Interviewer: The target is a HerA helicase barrel domain-containing protein from Eubacteriales: MMAIGEVIESTTAEFTAEARRYDQVPAYGSFVKVRDGNILIYGIVSGAYTGSMDGVSKAKAFFKSLEELKMEQPQIFELLRTEFSCVVVGYEEAGRYHPYYPPSHPGLHLPVEEADDLEVLTISQYLNYLDKTLNDPSGNGEELTAAVIRTTARLQTDPRAYVIKVGRELLRIMNYDTQRLKSVFERVDIV

The starting design is a 63-residue minibinder: SRENMTKKEIGDEFFENFDRLGGSPEAFKADYEAKKAEYTEFDKEMYRVVLAVLEKVDKLYDR

This is the structural model for those sequences.
């Protein structure tokens, strides 16, 4: 699988990557991986930002269709870059998945790849990721948690049983805040 | 008594009742209605959220 980004900022709990293409970013709530030596570090995409290459300048409105702009002024798109943020949920070492932080944070400039369905299935058997998504500081943790439930549930042998188990664990994490659980599940709908 | 139950015990009870009743939302609803007079307002709130999860899941996964 081809790299979709490159790590540009990293902590034990989170990392940020620059997307290979500004318009090809892994989905919100999807799983990604970074190989750092003998360990394979997994994260969940928790947000993204697209802007100018210098990170300060803002795009200007041209009031033309996207098709017209791409034909007439393609160079303005060459000035865009996208960063995406990821929360770390675990790592694999020697063929074994560990549902806790790796011994080291992801190295800078390492390639980021999407996790495959088998990797996501393995990770999702451990519900530790729910605490990390629910407490995501970058935004509404209920949004991220619902997105991850959508991503993981479809892969399960018994999706119904899985989502019920997730709901029970979320209630525990939320200290039985029934309104908050309802809010997450309102967002789990598949359109 | 239910007045002395923790939030965890109440939540766990509703999920365990669902499992005990064979994972049937219909049986879960019937069991609730049979016991409703004994429930506190928090019990009823917990039932509603658990049922909402179960109904969402059935809608999504054809069960």
């Amino acid at each position: 699988m081809m790299a979709i980004g490159e790590v540009i900022e990293s902590t034990t709990a989170e990392f940020t990557a620059e997307a290979r293409r500004y318009d090809q970013v892994p989905a919100y709530g999807s799983f990604v991986k970074v190989r750092d030596g003998n360990i394979l570090i997994y994260g969940i995409v928790s947000g993204a930002y697209t802007g100018s290459m210098d990170g300060v300048s803002k795009a200007k409105a041209f009031f033309k269709s996207l098709e017209e702009l791409k034909m007439e002024q393609p160079q303005i798109f060459e000035l865009l870059r996208t960063e995406f943020s990821c929360v770390v949920v675990g790592y694999e070492e020697a063929g074994r998945y560990h549902p806790y932080y790796p011994p080291s944070h992801p190295g800078l400039h390492l390639p980021v790849e999407e996790a495959d369905d088998l990797e996501v299935l393995t990770i999702s058997q451990y519900l530790n990721y729910l605490d990390k998504t629910l407490n995501d500081p970058s935004g509404n943790g209920e949004e991220l948690t619902a997105a991850v439930i959508r991503t993981t549930a479809r892969l399960q042998t018994d999706p119904r049983a899985y989502v019920i188990k997730v709901g029970r664990e979320l209630l525990r994490i939320m200290n039985y805040d029934t309104q908050r659980l309802k809010s997450v599940f309102e967002r789990v709908d598949i359109v | 008594s239910r007045e002395n139950m923790t939030k965890k015990e109440i939540g766990d009870e509703f999920f365990e009742n669902f499992d005990r009743l064979g994972g049937s939302p219909e049986a879960f609803k019937a069991d609730y209605e049979a016991k409703k007079a004994e429930y506190t307002e928090f019990d009823k709130e917990m039932y509603r959220v658990v049922l909402a999860v179960l109904e969402k899941v059935d809608k999504l996964y054809d069960r």

Where do they meet?

Designer: At the target's C-terminal helices and nearby loops, where Ile164, Leu171, Tyr176 and Phe185 offer hydrophobic surface beside the positively charged Arg160 and Arg168. Here, residues numbered up to 63 are the binder's, and higher numbers are the target's. All structures and binding changes are computed, with no measurement to confirm them.

Interviewer: The first step is A52F, in binder helix 3, where Ala52 makes no lasting contact. Is it expected to enhance or reduce affinity?

Designer: To enhance it, so A52F is kept. Phe52 lies against Lys182, Phe185 and Glu186, probably covering surface that alanine cannot reach.

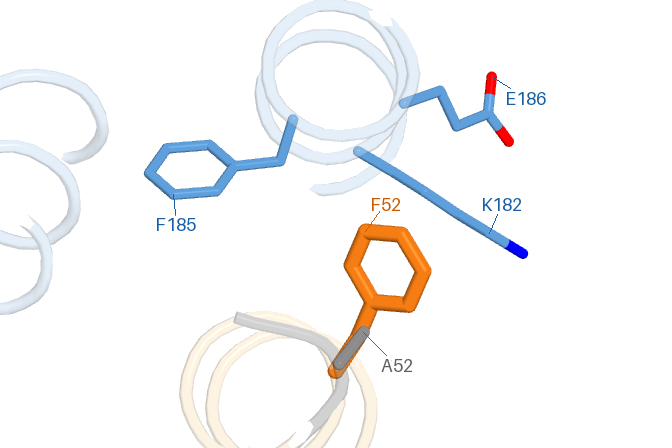
A52F is shown beside target Lys182, Phe185 and Glu186, with the old side chain gray, the new one orange and target residues blue. The close-ups each come from a single predicted structure, whose polar contacts are dashed; the discussion ignores those that don't recur across predictions.

Interviewer: Next come K7Y and L60W. Lys7 in helix 1 touches Tyr176, and Leu60 in the tail loop touches Ile190. Would the pair mature affinity?

Designer: No, predicted affinity erodes sharply, and both are dropped. Tyr7 still meets Tyr176, while Trp60 reaches Val163, Phe185, Val188 and Ile190. Helix 3 loses some contacts, so the added bulk may unsettle the fit.

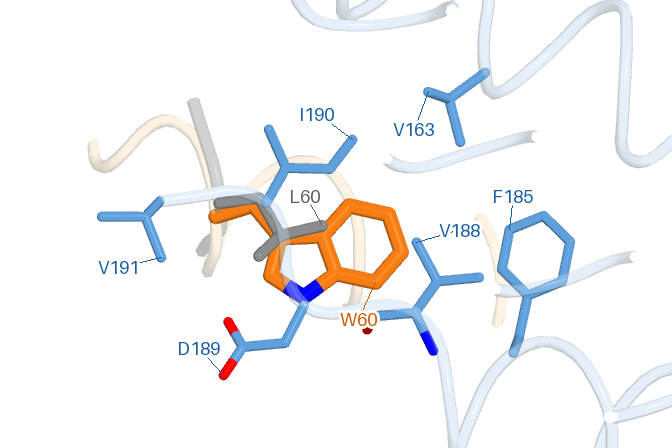
L60W is shown with target Val163, Phe185, Val188 and Ile190.

Interviewer: F52Q replaces the ring lying against Lys182, Phe185 and Glu186. Would this variant lose grip?

Designer: Yes, its modelled grip loosens greatly, so Phe52 stays. Gln52 retains only Lys182, suggesting that a polar amide is a poor substitute for a ring beside Phe185.

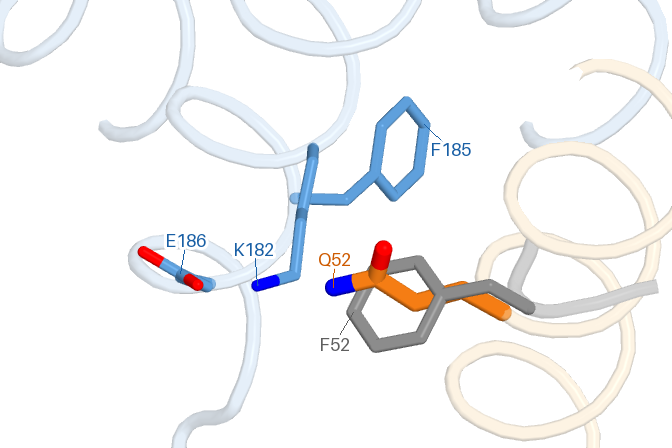
F52Q is shown with target Lys182, Phe185 and Glu186.

Interviewer: Take V53M with V57E. Val53 in helix 3 touches Leu181 and Phe185, and Val57 just beyond touches Arg160, Val163 and Ile164. Would this beat the running best?

Designer: Probably not; it is predicted to fall short and is set aside. Met53 adds Ile164 and Gly167, and Glu57 forms a salt bridge with Arg160, but Met46 and Val49 lose contacts. The compact valines may let the helix sit better.

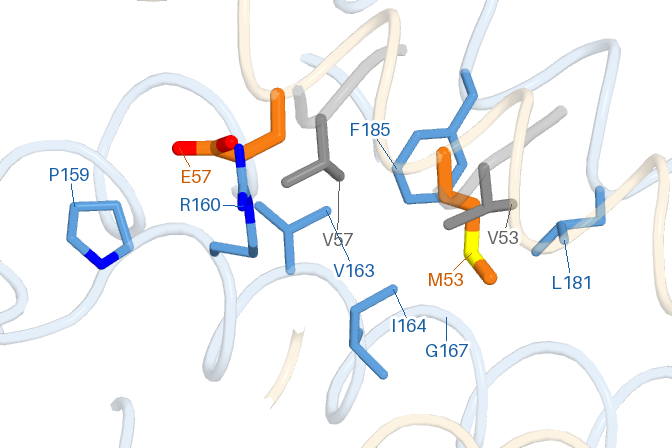
V53M and V57E are shown with target Arg160, Val163, Ile164, Leu181 and Phe185.

Interviewer: In helix 1, E16D shortens a salt-bridge partner of Arg168, and F18L replaces a ring touching Ile164. Enhancing or reducing?

Designer: Expected to be enhancing, and both carry forward. Asp16 keeps the bridge, while Leu18 only grazes Ile164. The contacts don't explain the gain.

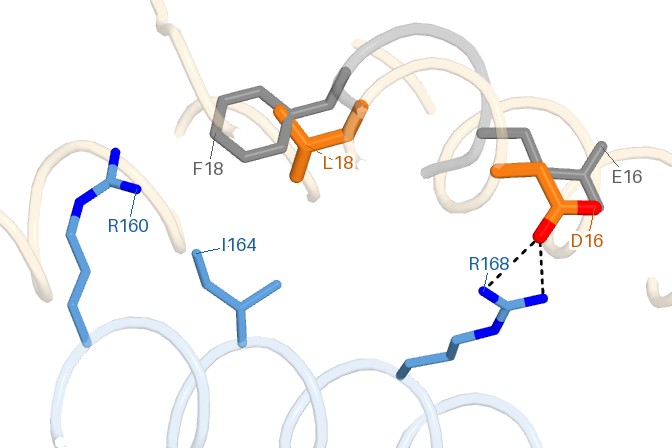
E16D and F18L are shown with target Arg160, Ile164 and Arg168.

Interviewer: Now F15D and L54M. Phe15 in helix 1 rests against Ile164, Arg168 and Leu171, while Leu54 in helix 3 brushes Arg160 and Ile164. Would this count as affinity-maturing?

Designer: No, computed affinity falls steeply, and neither is kept. Met54 remains a glancing contact. Asp15 forms a salt bridge with Arg168, but Asp12 and Asp16 lose theirs. Losing the ring's hydrophobic packing is a likely cause, though the edits aren't separated.

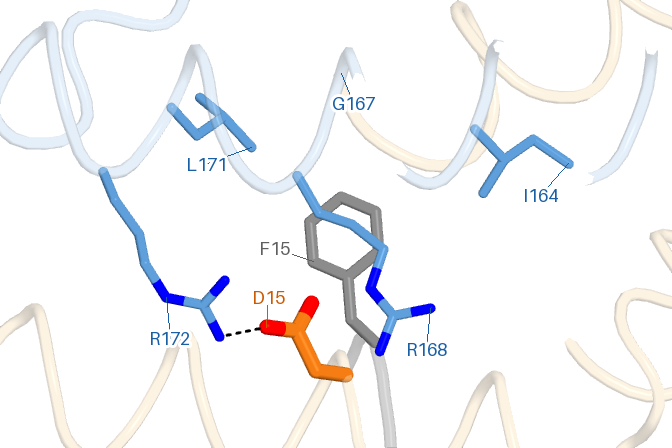
F15D is shown with target Ile164, Arg168 and Leu171.

Interviewer: D16R and F52D replace the aspartate paired with Arg168 and the ring against Lys182 and Phe185. Would the grip loosen?

Designer: Yes, greatly, in the prediction, so both are discarded. Neither new residue holds a steady contact. Arg168 may repel Arg16, and removing Phe52 is already costly in F52Q.

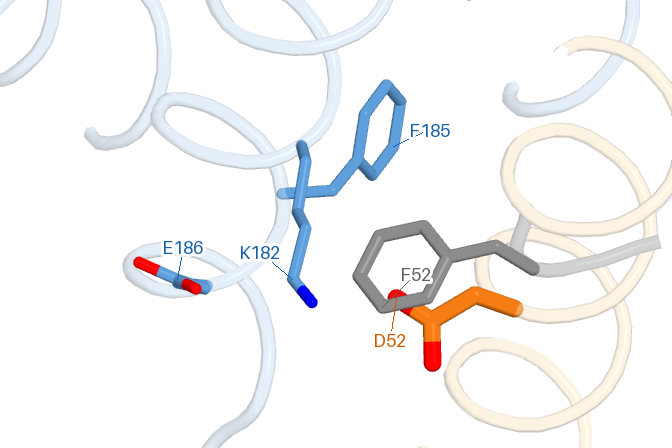
F52D is shown with target Lys182, Phe185 and Glu186.

Interviewer: What about E3K with G11A? Glu3, in the opening loop, has no stable partner, and Gly11 in helix 1 skims Tyr176. Would this outdo the running best?

Designer: Probably not; they are predicted to be about even, so neither edit stays. Lys3 finds no partner either. Ala11 settles against Tyr176, but a methyl group may add too little to matter.

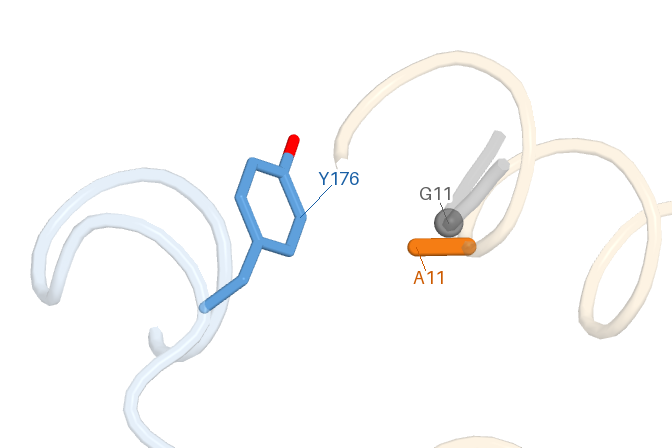
G11A is shown with target Tyr176.

Interviewer: G23E alters a loop glycine with a backbone hydrogen bond to Arg160. Should that enhance or reduce affinity?

Designer: It is expected to do neither, and Gly23 remains. Glu23 keeps the bond, adds a salt bridge to Arg160 and touches Ile164. The cost of restraining a flexible, hydrated side chain may cancel those gains.

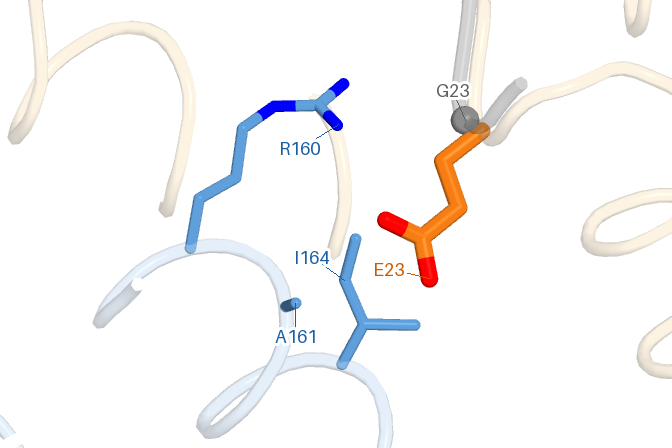
G23E is shown with target Arg160, Ala161 and Ile164.

Interviewer: The next step pairs F42A with L60R. Phe42 in helix 3 grazes Tyr176, and Leu60 now just brushes Val188 and Asp189. Would this mature affinity?

Designer: Yes, predicted affinity matures, and this becomes the running best. Ala42 makes no lasting contact, while Arg60 lies against the target's terminal Val191 and hydrogen-bonds to its backbone. Helix 1 contacts shift too, with Asp12 gaining a hydrogen bond to Tyr176. The binder may be reseating itself, and neither edit can take sole credit.

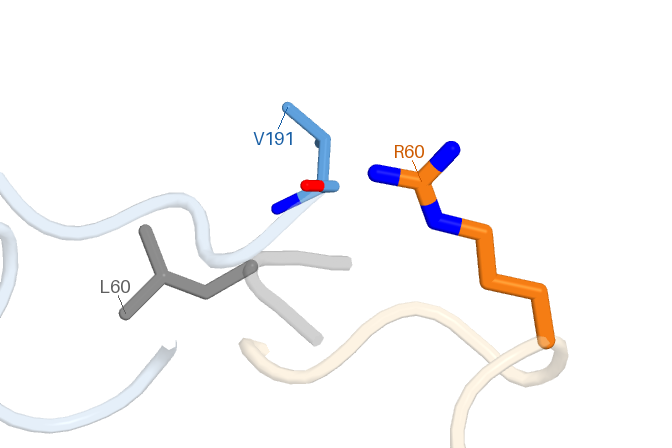
L60R is shown with target Val191, with the old binder overlaid on the new pose.

Interviewer: D12T replaces that helix 1 aspartate, which bonds to both Tyr176 and Arg168. Would the variant lose grip?

Designer: No, its modelled grip stays about the same, and Asp12 is retained. Thr12 hardly reaches either partner, but Asp19 picks up a salt bridge to Arg168, which may compensate.

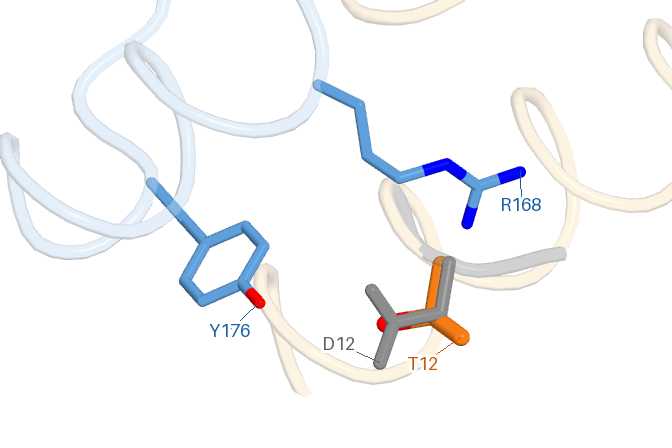
D12T is shown with target Arg168 and Tyr176.

Interviewer: Gly11 now has only a faint contact with Leu171. If G11M were built, would it beat the running best?

Designer: Probably not; predicted binding falls far short, so glycine stays. Met11 reaches Arg168, Leu171 and Tyr176, but the Asp12 bond to Tyr176 and the Phe15 contact with Gly167 disappear. Since alanine is tolerated earlier, there may be room for only a small residue.

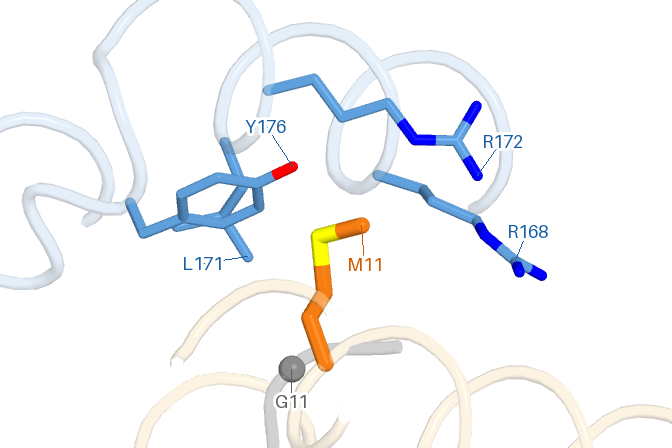
G11M is shown with target Arg168, Leu171 and Tyr176.

Interviewer: Consider K8E with D58N. Lys8 in helix 1 leans on Tyr176, and Asp58 in the tail bonds backbone to backbone with Ile190. Enhancing or reducing?

Designer: Expected to be strongly reducing, so both are dropped. Glu8 still touches Tyr176, while Asn58 trades Ile190 for a hydrogen bond to Arg160. A displaced tail or the charge reversal at position 8 could be responsible.

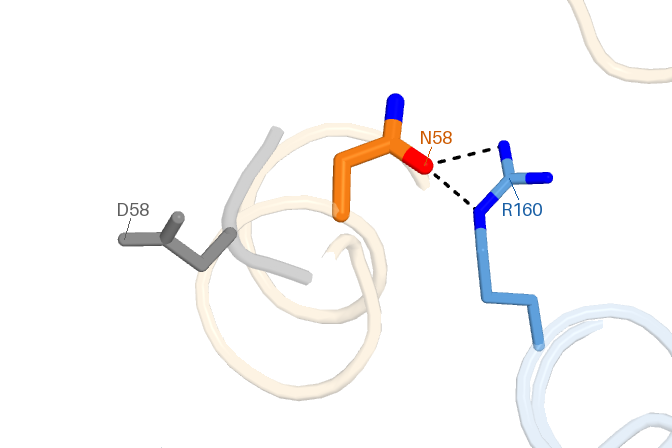
D58N is shown with target Arg160, with the old binder overlaid on the new pose.

Interviewer: Now F15D with Y61H. Phe15 touches Ile164, Gly167, Arg168 and Leu171. Tyr61 in the tail touches Pro159, Ile190 and Val191, hydrogen-bonding to the Val191 backbone. Is this affinity-maturing?

Designer: No, computed affinity erodes severely, and neither carries forward. Asp15 contacts only Arg168, again forming a salt bridge as Asp12 and Asp16 lose theirs, and His61 has no steady partner. Lost aromatic packing at either position could contribute.

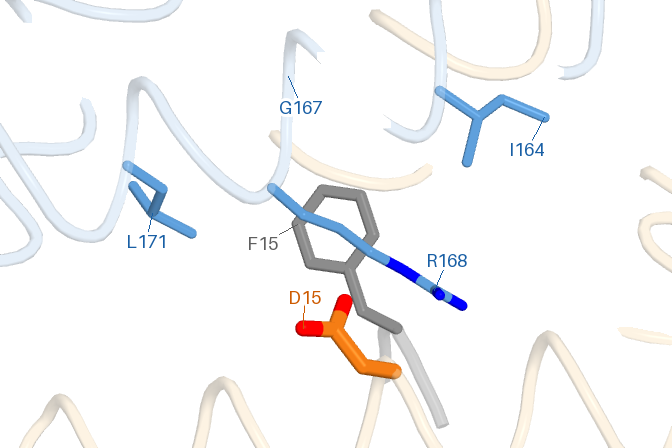
F15D is shown with target Ile164, Gly167, Arg168 and Leu171.

Interviewer: G23V changes the loop glycine, which now skims Arg160 and Ile164. Would the grip loosen?

Designer: No, the predicted grip is about the same, and the edit is not kept. Val23 rests against both residues, but as with glutamate, extra contact here seems to bring little.

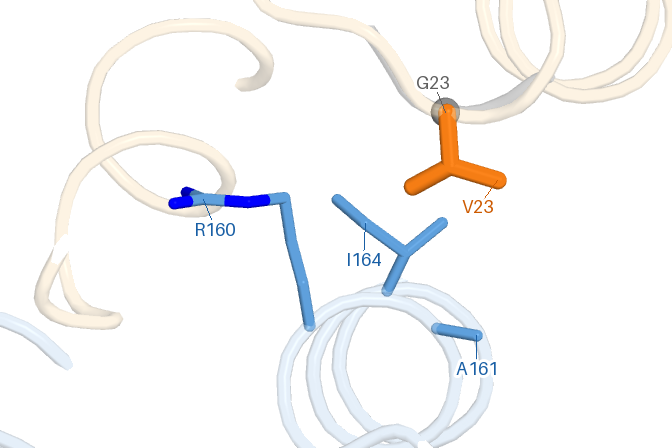
G23V is shown with target Arg160, Ala161 and Ile164.

Interviewer: Which design comes out best overall?

Designer: The one carrying A52F, E16D, F18L, F42A and L60R, which is predicted to bind far better than the start: SRENMTKKEIGDEFFDNLDRLGGSPEAFKADYEAKKAEYTEADKEMYRVVLFVLEKVDKRYDR

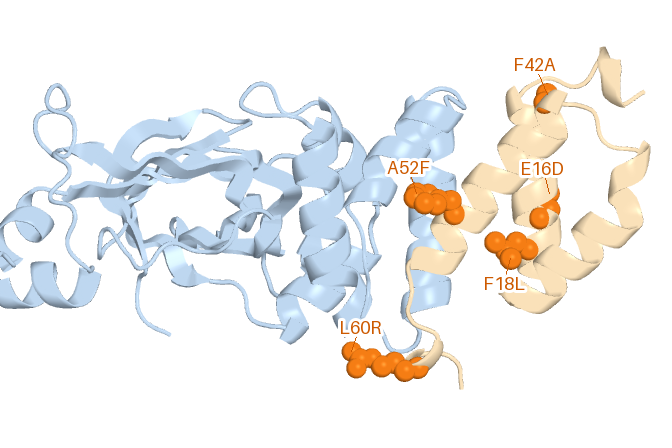
The final complex is shown with the target pale blue, the binder pale orange and side chains that differ from the start as orange spheres.

Interviewer: So what does this target want from a binder?

Designer: The predictions most clearly favor an aromatic ring at binder position 52, against target Phe185. Paired edits also point to Phe15 against Ile164 and Leu171, and to compact hydrophobic residues at 53 and 57. Around that core, the favored design offers helix 1 acids to Arg168, though Asp12 is replaceable. Its tail holds Ile190 and Val191 through the Asp58 backbone, Arg60 and Tyr61.

Position 23 appears tolerant, whereas position 11 is best kept small. The predictions argue against swapping the core rings for polar or charged side chains, even where a new salt bridge forms.